Designing a minibinder for a bacterial DapH/DapD/GlmU-related protein

The target is a DapH/DapD/GlmU-related protein from bacteria.

Target sequence: MNHPVVLRTLRPSAEIAIGEDVGISGASICAATSITIGDGTLLGANVSIVDTDFHPIESAARRYSSMPDPSEHDKVTIGPNVFIGTNTIVLKGSSIGEGSVVGAGSVIKGKFPPRSIIAGNPARVIRQFSVGDSTAHEHRVDQVGER

Starting binder sequence: DLDAAVTLTLLRDDDNNLVARITVPAVDINGKWTFRIKTKSGKELVIAVDVFKADDDEKPFRIFINGEEVTGSTKNVEVVKNDDGSYTVTITLN

Every structure and outcome here is a computed prediction, untested by experiment.

Q: Our first candidate changes the binder's threonine 9 to valine and tryptophan 33 to histidine. Can it out-bind the starting design?

A: Yes, it is predicted to, by a wide margin, and it becomes the working design. Binder Thr9 rests against target Pro4, whereas Val9 meets target Val6, a natural pairing of hydrophobic strand residues. Binder Trp33 lies across target Thr9 through Pro12. The smaller His33 gives up packing against target Leu10, keeps the rest, and hydrogen-bonds to target Thr9 and the backbone of Arg11.

Next door, binder Lys32 and Thr34 gain backbone hydrogen bonds with target Ser13 and Ala14, respectively, and Thr34 settles against target Glu15. Less bulk at position 33 may let the strands pair further, but we cannot divide the credit between the substitutions.

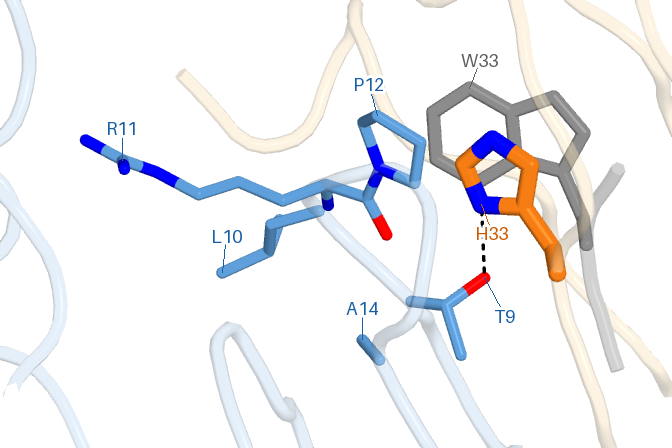
Tryptophan 33 (gray) to histidine (orange), with target Thr9, Leu10, Arg11, Pro12 and Ala14 in blue. In every panel, a dashed line is a polar contact in that particular model; the text follows the consensus of the predictions, so the two can differ.

Q: Give me a call on isoleucine 29 to glycine with lysine 38 to isoleucine: keep, cut, or indifferent?

A: Cut; predicted binding worsens sharply. Binder Ile29 grazes target Leu10 and Pro12, while Gly29 has no lasting contact. Binder Ile38 retains lysine's backbone bond to target Ile18 and its packing against Gly19 and Glu20. Elsewhere, binder His33 loses its bond to the backbone of target Arg11, and binder Thr34 lets go of target Ala14 and Glu15. Glycine may loosen the loop leading into this strand, and removing a positive charge near acidic target residues could also hurt.

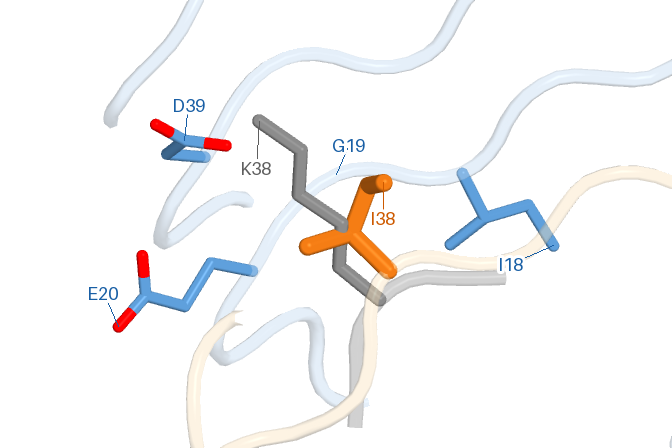
Lysine 38 to isoleucine, with target Ile18, Gly19, Glu20 and Asp39.

Q: Is a candidate with alanine 48 to leucine going to bind the target worse?

A: No, it is predicted to bind better, so Leu48 joins the working design. Neither residue at this binder strand position keeps contact with the target, so the contacts do not explain the gain. Leucine may help the binder's own packing.

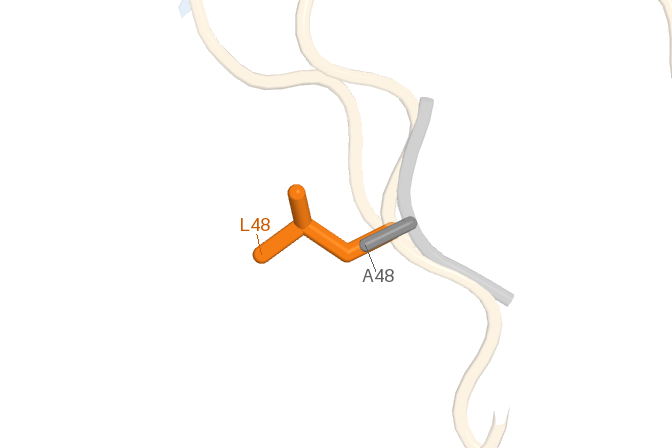
Alanine 48 to leucine, with no target residue near enough to draw.

Q: What is the expected affinity change for asparagine 30 to serine?

A: A decrease, and Asn30 stays. In this binder loop, both asparagine and serine only brush target Pro12, which leaves the loss unexplained.

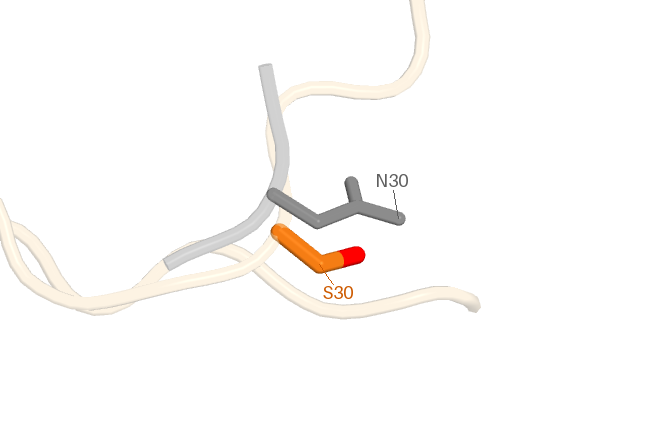
Asparagine 30 to serine, with no target residue in range.

Q: Alanine 4 to leucine with asparagine 30 to tyrosine: keep or toss, binding-wise?

A: Toss; modelled binding worsens. Binder Ala4 skims target Leu10, and Leu4 adds only a faint touch on target Thr9. Binder Tyr30, like asparagine, hardly reaches target Pro12. Both loops thus take on bulk without gaining firm contact, though either substitution could be responsible for the drop.

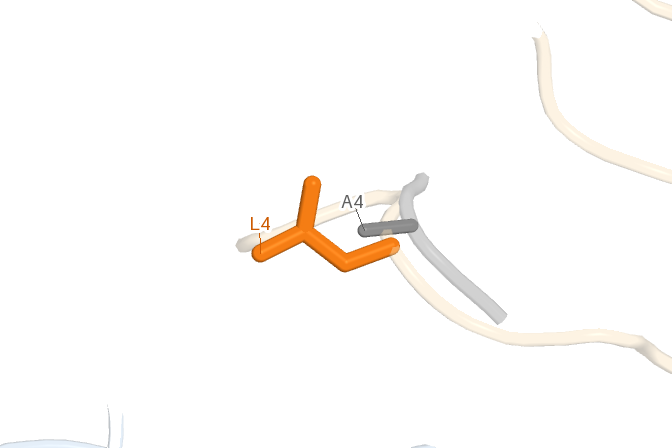
Alanine 4 to leucine, with no target residue close enough to show.

Q: Can a candidate with isoleucine 29 to leucine out-bind the working design?

A: Yes, by prediction it can, and Leu29 is carried forward. Both side chains lightly touch target Leu10 and Pro12, so no new contact accounts for this. Leucine keeps the hydrophobic bulk but branches farther from the backbone, which may suit this binder loop better than either isoleucine or flexible glycine.

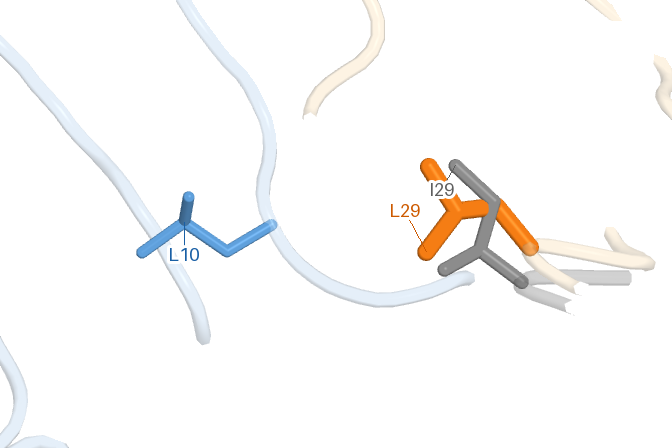
Isoleucine 29 to leucine, beside target Leu10.

Q: Your call on leucine 2 to proline with lysine 32 to valine: keep, cut, or indifferent?

A: Indifferent; predicted binding is flat, and we adopt neither. In the working design, binder Leu2 has no stable target contact, and Pro2 finds none. Binder Val32 keeps lysine's hydrogen bond to target Ser13. That bond joins two backbones, so it can survive a very different side chain.

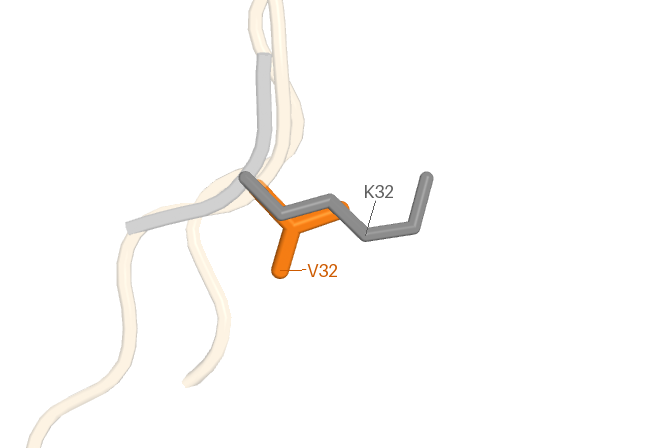
Lysine 32 to valine, with no target residue near enough to draw.

Q: Is aspartate 1 to serine going to make binding worse?

A: No, computed binding is about equal, and Asp1 remains. The binder's terminal aspartate just grazes target Phe54, and serine loses that touch. So marginal a contact probably contributes little.

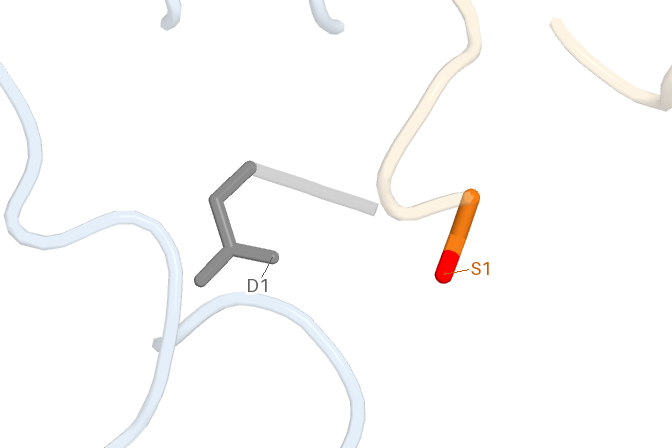
Aspartate 1 to serine, with the old binder laid onto the new pose and no target residue in range.

Q: What affinity change should we expect from histidine 33 to methionine with threonine 39 to lysine?

A: None to speak of is predicted, so the working design stands. Binder Met33 still lies against target Thr9, Arg11 and Pro12, but lacks histidine's hydrogen bonds. Binder Lys39, like threonine, only skims target Glu20, forming no salt bridge despite the opposite charges. Fit at position 33 may matter more than hydrogen bonding, although the two substitutions could be offsetting each other.

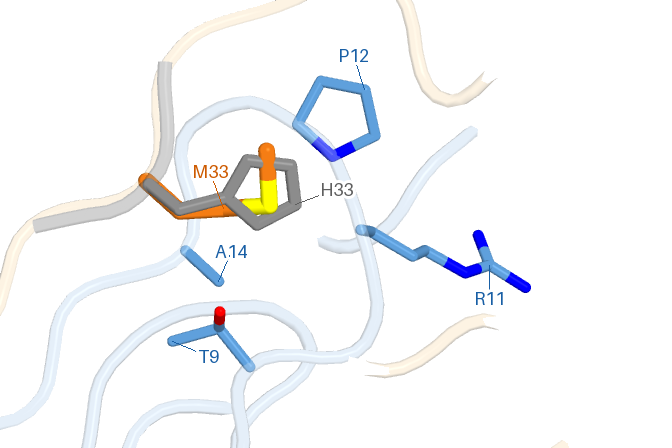
Histidine 33 to methionine, with target Thr9, Arg11, Pro12 and Ala14.

Q: Lysine 32 to valine on its own: keep or toss?

A: Either; modelled binding is unaffected, and we stay with Lys32. The backbone bond to target Ser13 persists. With the substitution isolated, we can infer that this binder position has little need of lysine's charge or length.

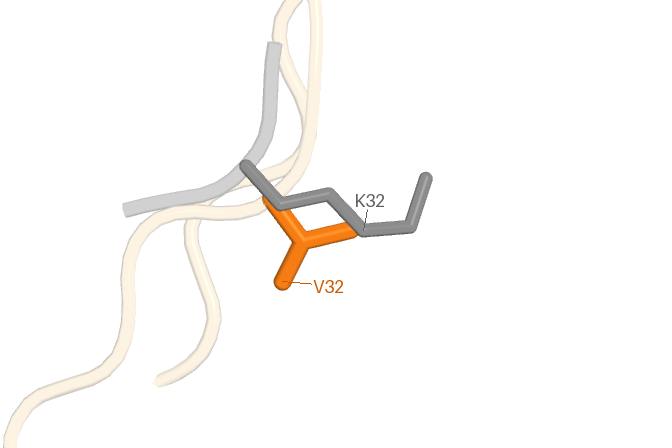
Lysine 32 to valine, with no target residue close enough to show.

Q: Can a candidate with leucine 10 to phenylalanine bind more tightly than the working design?

A: No, it falls short in the prediction and is dropped. Binder Leu10 makes a backbone hydrogen bond with target Val5, while Phe10 loses it and merely brushes target Pro4 and Val5. A salt bridge between binder Lys38 and target Asp39 also disappears. The rigid ring may fit poorly and shift the binder, which suggests that even a backbone contact can depend on the side chain attached.

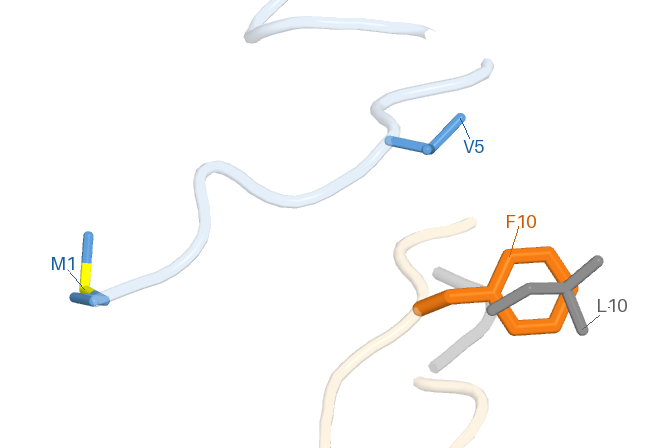
Leucine 10 to phenylalanine, with target Met1 and Val5.

Q: Give me a call on valine 51 to alanine: keep, cut, or indifferent?

A: Indifferent; computed binding is level, and Val51 stays. This binder strand position has no sustained contact with the target in either form, so trimming it removes nothing from the interface.

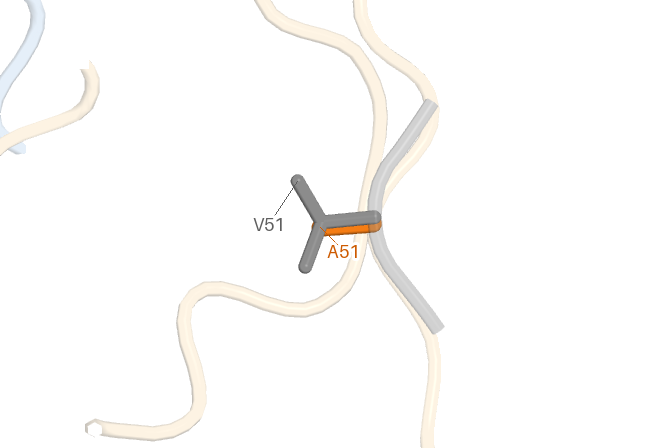
Valine 51 to alanine, with no target residue in range.

Q: Will a candidate combining aspartate 1 to serine and lysine 32 to valine bind worse?

A: No, it is expected to bind about equally, and the working design is unchanged. Binder Ser1 gives up the faint contact with target Phe54, and binder Val32 holds the backbone bond to target Ser13. Each substitution is neutral alone, and so is the pair.

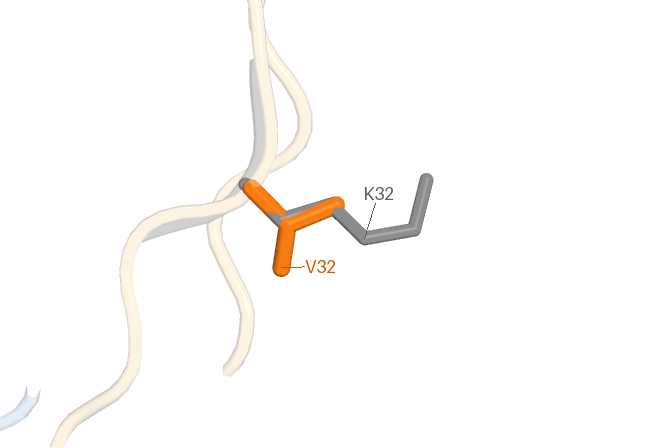
Lysine 32 to valine, with no target residue near enough to appear.

Q: What is the expected affinity change for leucine 2 to proline with valine 79 to threonine?

A: Essentially none, and neither is carried forward. Binder position 2 sits in a loop and position 79 in a strand, and neither engages the target consistently before or after.

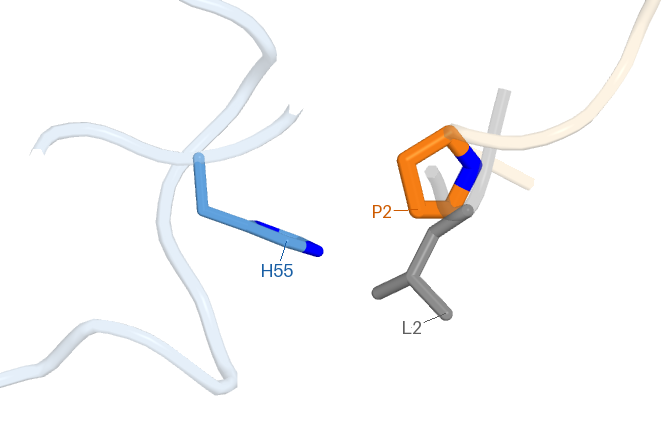
Leucine 2 to proline, with the old binder laid onto the new pose and target His55 drawn.

Q: Asparagine 30 to serine with lysine 32 to valine: keep or toss?

A: Either; predicted binding is about the same, so the working design stays. Binder Ser30 still brushes target Pro12, and binder Val32 still pairs with target Ser13. Recall that Ser30 alone is unfavorable in the earlier design with Ile29. Here it has Leu29 and Val32 as neighbors, so its effect may depend on context, though the contacts do not show how.

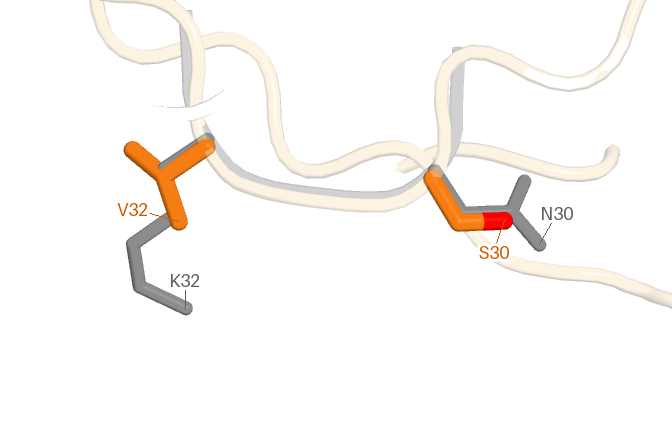
Lysine 32 to valine and asparagine 30 to serine, with no target residue close enough to draw.

The best design overall carries threonine 9 to valine, isoleucine 29 to leucine, tryptophan 33 to histidine and alanine 48 to leucine. It is predicted to bind far better than the start, and its interface is modelled with confidence.

Final binder sequence: DLDAAVTLVLLRDDDNNLVARITVPAVDLNGKHTFRIKTKSGKELVILVDVFKADDDEKPFRIFINGEEVTGSTKNVEVVKNDDGSYTVTITLN

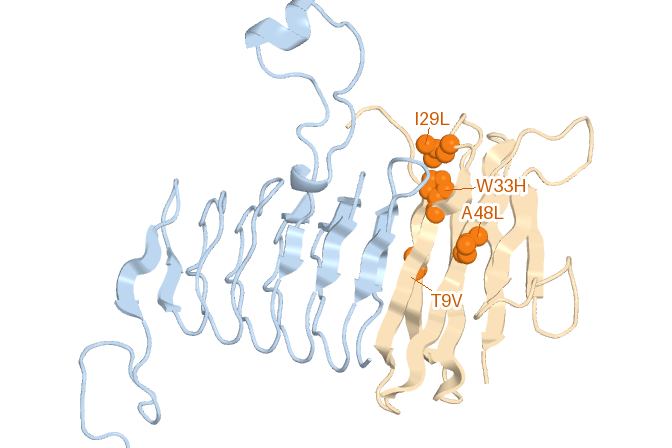
The whole final complex, with the target pale blue, the binder pale orange and side chains that differ from the start as orange spheres.

What this target wants, according to the predictions, is backbone pairing along two strands. On one, binder Val6, Leu8 and Leu10 bond to target Thr9, Leu7 and Val5, respectively. On the other, binder Lys32, Thr34, Arg36 and Lys38 pair with the target's stretch from Ser13 to Ile18.

Along that framework, the predictions favor hydrophobic side chains facing hydrophobic ones: binder Val9 on target Val6, binder Phe35 on target Leu7 and Ile16, and binder Ile37 on target Ile18. Positive charges at binder Arg36 and Lys38 meet target Glu15 and Asp39, although no candidate isolates any of these pairings. Binder position 33 suits a medium-sized side chain against target Thr9, Arg11 and Pro12, with histidine adding hydrogen bonds and methionine apparently tolerated. Position 32 accepts lysine or valine, and leucine is favored at 29 and 48 despite little or no target contact.

The predictions argue against phenylalanine at binder position 10, against Gly29 combined with Ile38, and against Leu4 combined with Tyr30. They also favor leaving binder Asn30 in place, since no candidate that replaces it comes out ahead.